The target is a class II aldolase/adducin family protein from Carboxylicivirga.

Target sequence: MHKESWIKDKKEVAKWMRRLYKKGLTTSLGGNISMRLDDDLIGITASETDKGKIKAKGIAIVTMQGKVVDSSLKVSMETGMHLAIYKTRPDVKAIVHAHAPMGSLFVAMDREVNTHLLAEAYTILGQPGMAEYGAPGSKKLADKVALVSKTSNVILMKNHGVLAVGSSMLQAFDRIEVLENAAKMTVLTSMLNNKDELNNDQIAELKNLFG

Starting binder sequence: SGRYFDDDDSGYTADERAMLERSMDEMLDELEDGYRRGELDPFNEVLYEVLRKARNGERPSSSDFFESLRRLRRR

Structure prediction before any mutation:
Amino acid sequence: MHKESWIKDKKEVAKWMRRLYKKGLTTSLGGNISMRLDDDLIGITASETDKGKIKAKGIAIVTMQGKVVDSSLKVSMETGMHLAIYKTRPDVKAIVHAHAPMGSLFVAMDREVNTHLLAEAYTILGQPGMAEYGAPGSKKLADKVALVSKTSNVILMKNHGVLAVGSSMLQAFDRIEVLENAAKMTVLTSMLNNKDELNNDQIAELKNLFG
Amino acid sequence: SGRYFDDDDSGYTADERAMLERSMDEMLDELEDGYRRGELDPFNEVLYEVLRKARNGERPSSSDFFESLRRLRRR
């Protein structure tokens, strides 16, 4: 594996991280994004980097065992969490961890986001999982999130933030955006004290079309 | 006495409503910026109309809201 072959991958991760910040889905130092490069390597955003301006030089290449192979960058303290997910889910090619404003309220309130208000939310999100609290960067958090990732592509992490996985960067990113919209809809329908959820026939139809 | 929620009819606690209303005010400020620039997508147009009416003391129409939702579901 040659270092020059990673520059395109690093640019890709950096581009999506900048978009996450520009869309208001994370803070300047918060959140982290990774991409599976091959069976043994990921590219992941470094710690203590301005996420709104991050470039390829801010992306570390890390083995599935946690060894940094290409730089002296300080890797994200949450690298272990990303690696645990990749080991649990061979199909996952990308992970987006964000501090989305509305989704973060739900992790603070310990309330579920309603995915039955819009067909897009039901289809894209499935059933979001909830990971119990673990300190950022801890093995406990990594283990809890990896366990939830067995059955959910979108994970609310109690008192922390949100995470989505995908078979592509676009899919993982879209899942974060759709989650944020579903959280907004959950609050709005509660404010209106009225909702018109997808019924069983509509759910069955969506499962046939997208399942 | 919230601008967006009546007491007890939302299913949220008073503390939760206070937290939500602060975030809804911030979201509405951003939506107003997008509205002025002509940059709201269809989903954000629905959010803007509902939140704007609620902040102004108007009662948002549930029927108009659900009609807008049905249009989004077809996309």

All structures and binding effects described here were computed rather than measured.

The first variant carried F66W, in helix 3 of the binder, where F66 lay against target N194 and K195. It scored about level with the starting design, which remained the parent sequence. W66 kept target K195 and exchanged N194 for D196, so the larger ring apparently just traded one polar neighbor for another.

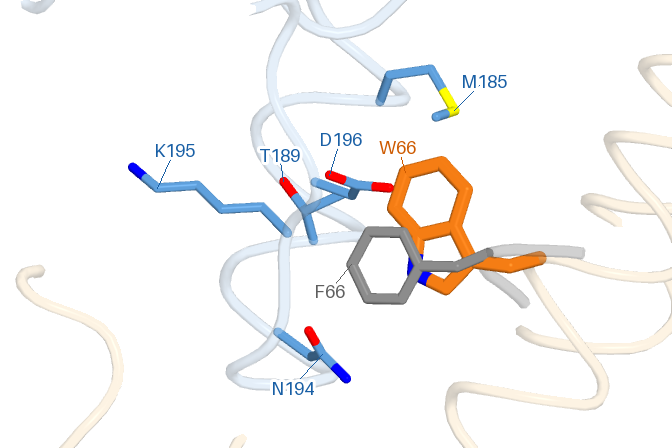
F66W is shown with target M185, T189 and N194 to D196, with the old side chain gray, the new one orange and target residues blue. Only one of the repeated predictions is pictured each time, with dashes for its possible hydrogen bonds; the text counts only contacts that most of the models share.

F5L/Y12T/A54Y changed two loop residues and one in helix 2. F5 had touched target S190 and M191, Y12 target R111 and S190, and A54 target M191. The variant ranked far lower than the parent sequence and was discarded. It could not be placed reliably on the target. Removing two aromatic rings may have loosened the loop, although no edit was isolated.

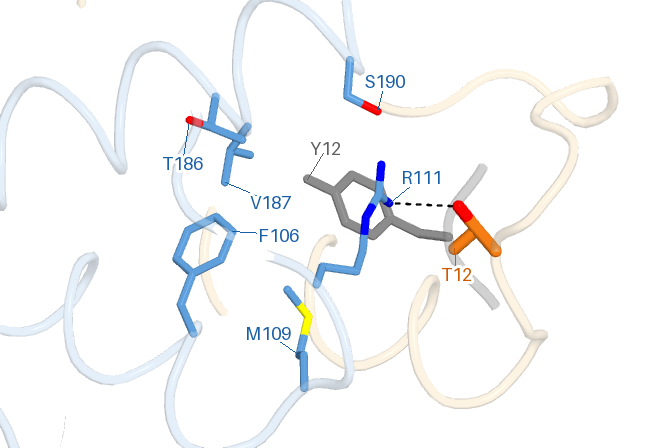
Y12T is shown with nearby target residues, including M109, R111 and S190.

In F5L/S23L/L69F, the same loop edit had different partners. S23 in helix 1 had grazed target M102 and L105, and L69 in helix 3 had rested on target M185. The combination was predicted to diminish binding and was dropped. Its placement was uncertain, leaving no contacts to interpret. Suspicion fell on F5L, shared with the previous variant, but it had not been tested alone.

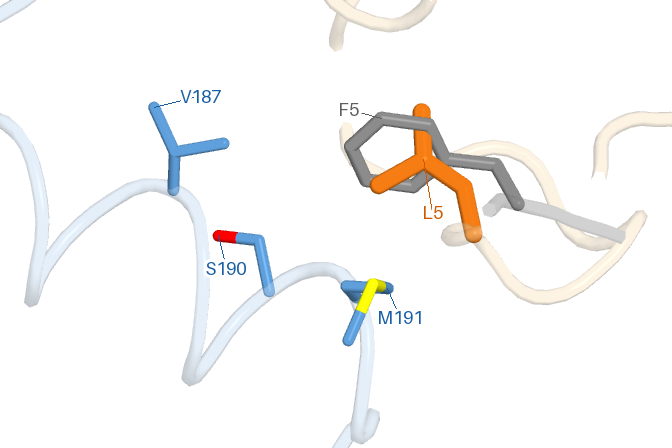
F5L is shown near target V187, S190 and M191, with the variant superimposed on the earlier design's pose.

L47R/L72M replaced a helix 2 leucine that lay against target K184 and L188, along with a helix 3 leucine that had no lasting target contact. This variant scored far below the parent sequence and was set aside. No dependable binding geometry emerged, but a positive charge would plausibly be unwelcome between a lysine and a nonpolar leucine.

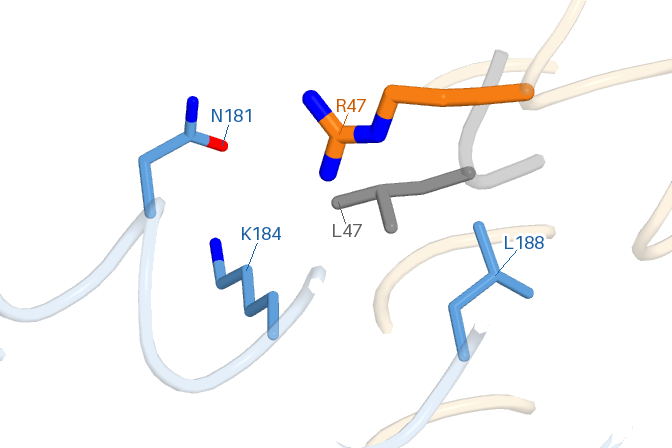
L47R is shown with target N181, K184 and L188.

F5Y/F43V/L69V added a hydroxyl to the ring beside target S190 and M191 and shortened two helical side chains. F43 in helix 2 had covered target N181, K184 and M185, and L69 had shared that methionine. Predicted to bind more weakly, the variant was not kept. Its position on the target was unresolved; the two valines may have been too short to cover target M185.

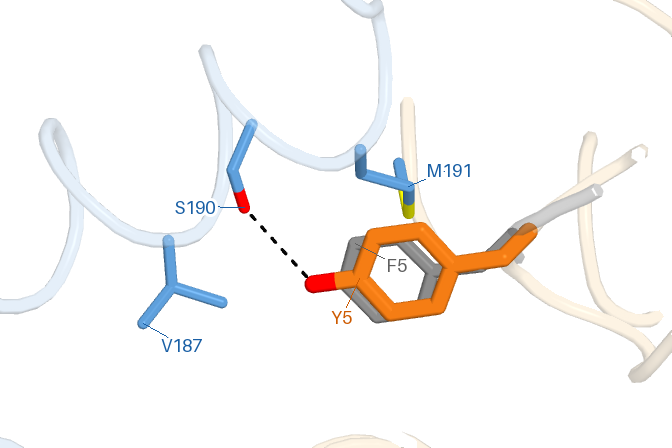
F5Y is shown with target V187, S190 and M191.

V50Y/S62W enlarged two small residues. V50 in helix 2 had brushed target L188, M191 and L192, while S62 in helix 3 had met target N194. The pair ranked lower, and the parent sequence stood. The modelled complex was too uncertain to show why, though either ring could have crowded the interface.

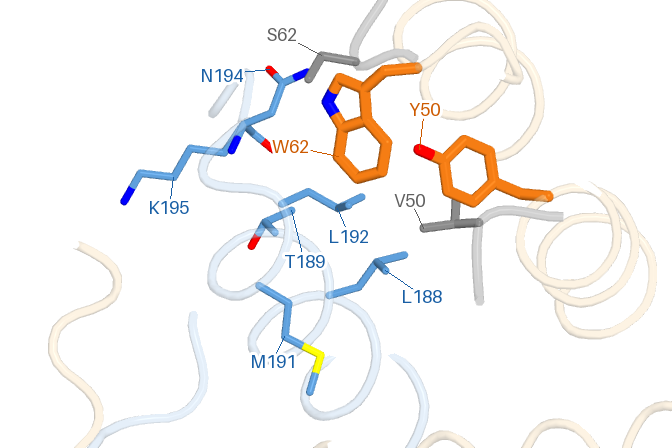
S62W and V50Y are shown with target residues including L188, M191, L192 and N194.

V46F/S62K put a lysine in place of the serine beside target N194 and enlarged V46, a helix 2 residue with no consistent target contact. These edits were predicted to boost binding, and both entered the parent sequence. F46 reached target M185 and L188, while K62 lay against target D196 and hydrogen-bonded to the backbone of E197. Binder F66 left target K195 and gained Q202, E205 and L206, although binder M19 lost target L105 and binder F65 lost target L188. A ring on a nonpolar patch and a positive charge beside an acidic loop both made chemical sense, but their contributions could not be separated.

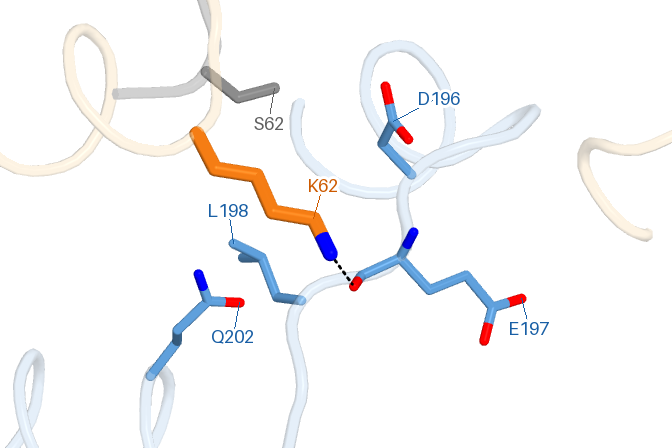
S62K is shown with target D196, E197, L198 and Q202, with the old binder superimposed on the new pose.

L47V shortened a helix 2 residue that by then leaned on target K184. The variant scored above the parent sequence and replaced it. V47 still touched target K184, which gained a hydrogen bond from binder N44 and packing from binder F43. Binder M27 also met target M102, while binder L20 lost target V187. The compact valine probably left its neighbors room to gather around the lysine, as the long, charged arginine tried earlier would not have.

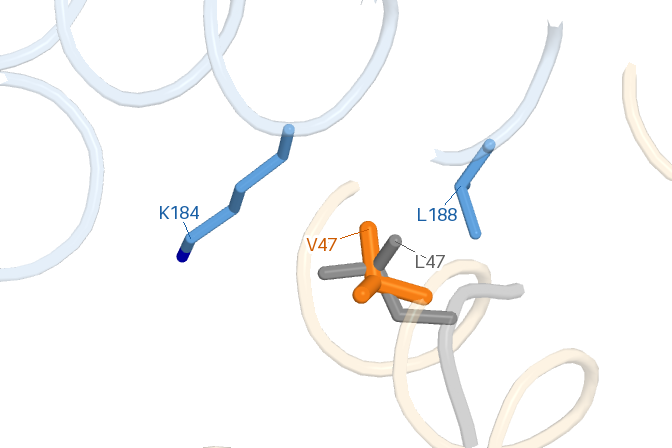
L47V is shown with target K184 and L188.

The next variant was D6V/F43Y. The loop residue D6 had touched target N194 and hydrogen-bonded to it through its own backbone, and F43 had contacted target N181, K184, M185 and F210. The variant was inferior by the score and was discarded. V6 made no stable contact, and Y43 bonded to the backbone of target N181 but lost K184 and F210. The binder shifted, separating K62 from target E197 and L198. The new bonds apparently did not repay these losses, which either edit could have caused.

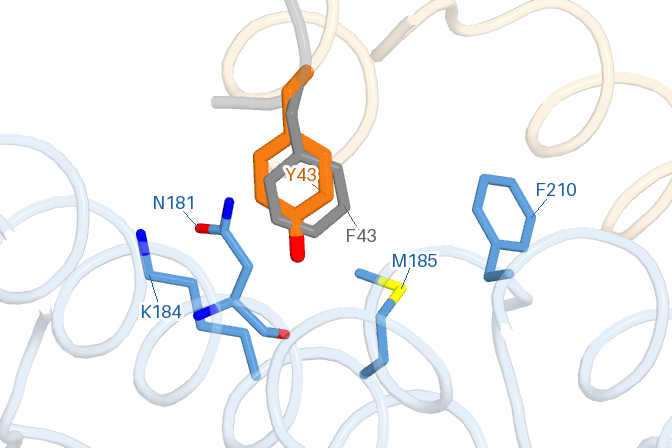
F43Y is shown with target N181, K184, M185 and F210.

S23A/M24I/R73Y altered helices 1 and 3. S23 had skimmed target M102 and L105, M24 had rested on target V187, and R73 had touched target L209 and bonded to its backbone. Ranking higher, this variant became the parent sequence. A23 only grazed target L105 and I24 stayed on target V187, whereas Y73 found target L118 and F210. Binder A54, F65 and F66 each gave up some packing. The tyrosine's new hydrophobic partners offered the most visible explanation, but alanine might also have steadied helix 1.

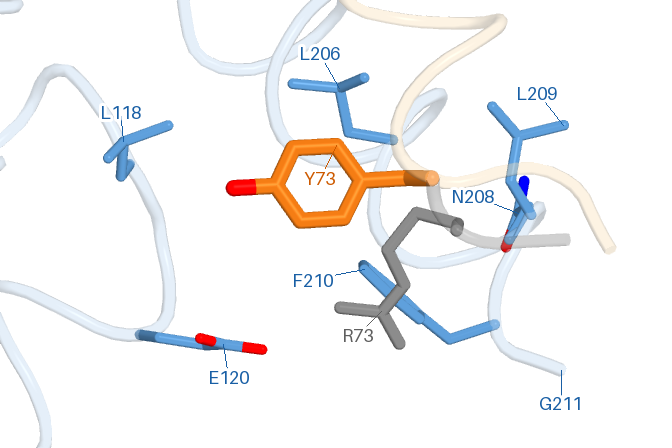
R73Y is shown with target residues including L118, L209 and F210.

T13Y placed a large ring at a loop position that had only brushed target R111. It scored below the parent sequence and was not retained. Y13 made the same marginal contact, and binder L69 gained target L118, so the contacts did not explain the decline.

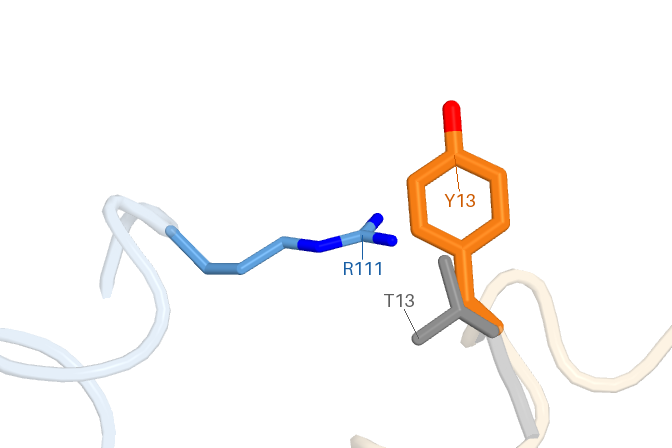
T13Y is shown beside target R111.

F66L removed the helix 3 ring that now lay against target Q202 and E205. The variant was predicted to bind more tightly and was carried forward. L66 kept target Q202 and exchanged E205 for L206. Elsewhere, binder F46 gained packing on target M185, and binder R59 and K62 formed hydrogen bonds to the backbones of target L192 and D196, respectively. Tryptophan had brought no gain in the earlier setting, and here a smaller aliphatic residue seemed to seat the helix better.

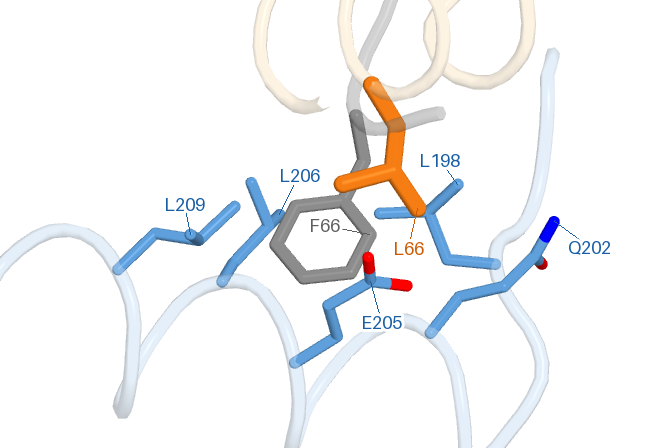
F66L is shown with target L198, Q202, E205, L206 and L209.

Y12H changed the loop tyrosine that spanned target M109, R111 and S190. The edit was predicted to diminish binding, so tyrosine stayed. H12 made only glancing contact with target R111 and S190. Binder F46 also lost target M185, and binder R59 lost its bonds to the target backbone. The smaller, more polar ring probably could not fill this site, a reading consistent with the earlier variant containing Y12T.

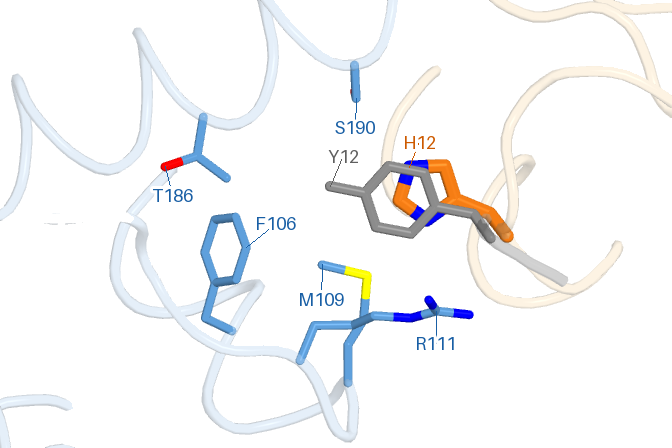
Y12H is shown with target F106, M109, R111, T186 and S190.

Y4M/K62Y/L69Y edited the first loop and helix 3. Y4 had lain on target M191, and L69 on target L209 and F210. K62 had touched target L192, D196 and L198, with hydrogen bonds to D196. The variant ranked far lower and was dropped. M4 scarcely reached target M191, and Y69 moved to target L118. Y62 kept a bond to target D196 but left the two leucines for N194 and K195. All three positions had surrendered their original hydrophobic packing, a likely shared cause.

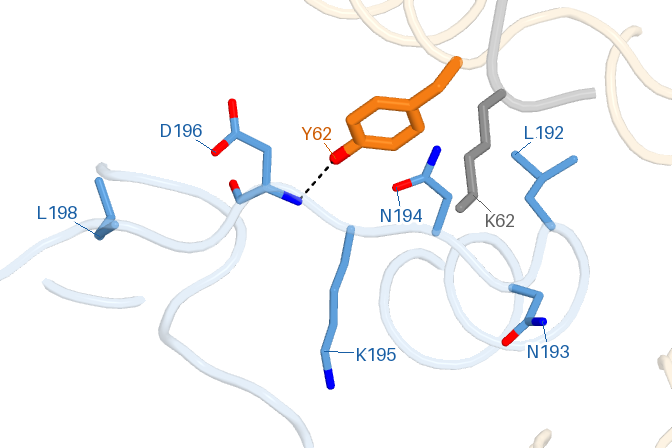
K62Y is shown with target L192 to D196 and L198.

In D9K/L20Y, the edits fell on a loop aspartate whose backbone bonded to target N194 and a helix 1 leucine nestled among target L105, M109 and V187. The variant was far inferior by the score, leaving the parent sequence unchanged. K9 touched target N194 without the hydrogen bond. Y20 added target F106, but binder Y12 lost target M109, and binder F46 and R59 also lost contacts. Crowding by the ring, the charge reversal, or both may have been responsible.

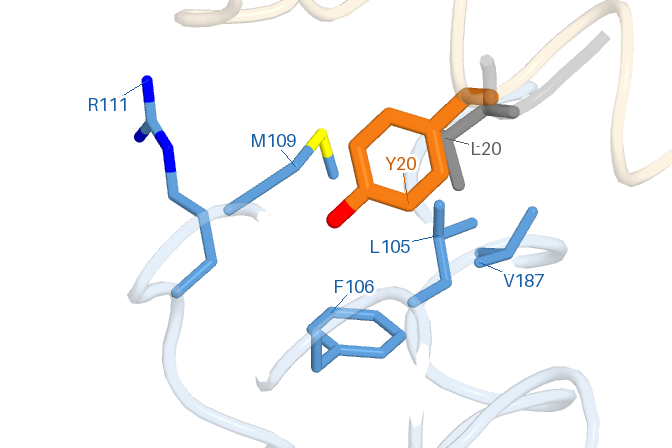
L20Y is shown with target L105, F106, M109, R111 and V187.

M27F/N44L changed two neighbors of target K184. M27 in helix 1 had packed against that lysine and target M102, and N44 in helix 2 had hydrogen-bonded to the lysine. This variant was predicted to bind far more weakly and was rejected. F27 kept the same partners, but L44 had no steady contact. Binder F43 lost target K184 while gaining F210, and binder F46 left target M185 and L188. Losing the polar anchor may have unseated helix 2, though the rigid F27 could also have contributed.

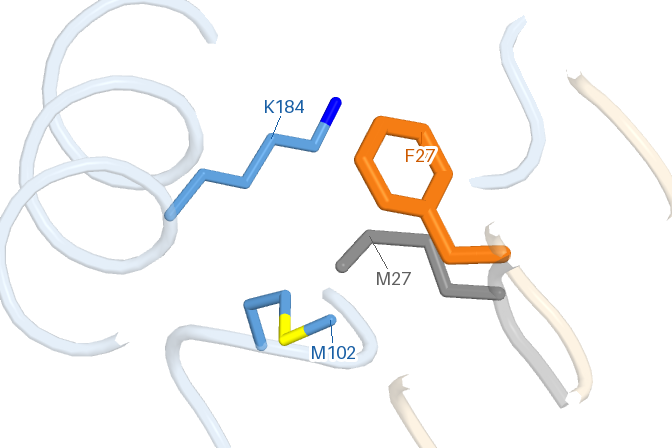
M27F is shown with target M102 and K184.

L51P replaced a helix 2 leucine that sat on target L188 and M191. It scored far below the parent sequence and was not adopted. P51 touched both residues, and binder Y12 and A23 even gained contacts, but binder L20 lost target L105 and binder R59 lost its bonds to target M191 and L192. Proline lacks the amide hydrogen needed for helical bonding, so it probably disturbed the helix and the following loop.

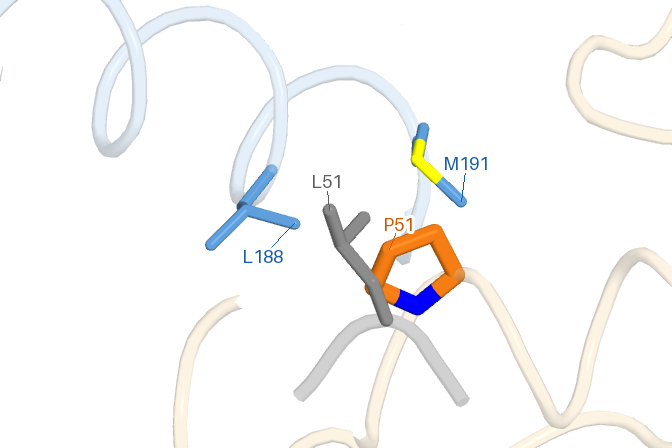
L51P is shown with target L188 and M191.

E16D/R59D/K62P altered three charged residues. E16 in helix 1 had touched target M109 and formed a salt bridge with R111. The loop residue R59 had bonded to the backbones of target M191 and L192, and K62 to target D196. The variant ranked lower and was discarded. D16 lost the salt bridge, D59 traded its bonds for a salt bridge with target K195, and P62 kept its packing but no hydrogen bonds. The new charge pair apparently could not offset the combined losses.

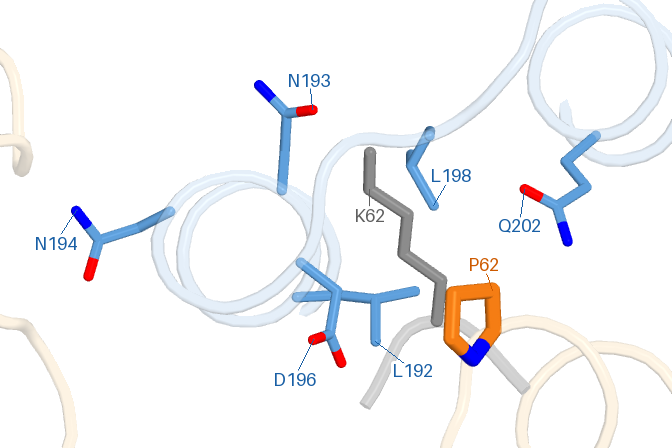
K62P is shown with target residues including L192, D196 and L198.

The best design overall carried S23A/M24I/V46F/L47V/S62K/F66L/R73Y. It ranked far higher than the starting design, and its interface was predicted with confidence.

Final binder sequence: SGRYFDDDDSGYTADERAMLERAIDEMLDELEDGYRRGELDPFNEFVYEVLRKARNGERPSKSDFLESLRRLYRR

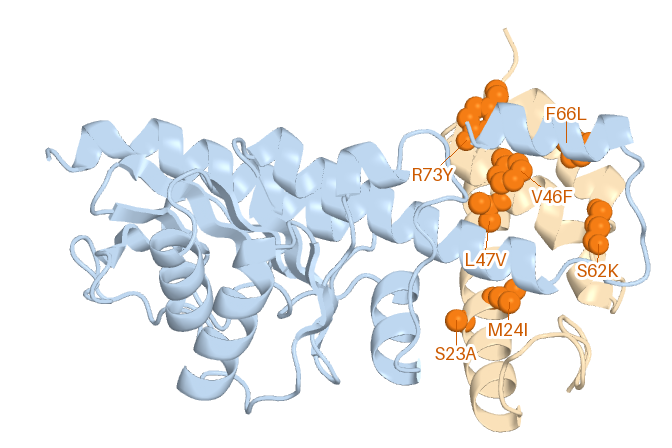
The final complex is shown with the target pale blue, the binder pale orange and side chains that differ from the start as orange spheres.

The predictions favored a hydrophobic binder face along the target stretch from K184 to L192, supplied by aromatic F43, F46 and F65 and aliphatic V47, V50 and L51. Binder Y4 and F5 covered target M191, Y12 spanned target M109, R111 and S190, and L20 and I24 met target V187. Along helix 3, leucines at 66 and 69 suited target L206, L209 and F210, while Y73 ended up against target A119 and L209. Polar anchors surrounded this packing: binder E16 with target R111, N44 with target K184, R59 with the target backbone at M191 and L192, K62 with target D196, and R70 with target E205.

Single edits gave the firmest guidance, with the predictions favoring compact aliphatic residues at binder positions 47 and 66, tyrosine over histidine at 12, threonine over tyrosine at 13, and no proline at 51. More tentatively, the combined edits argued against a positive charge at 47, bulky rings at 20, 62 or 69, and removal of the polar anchors.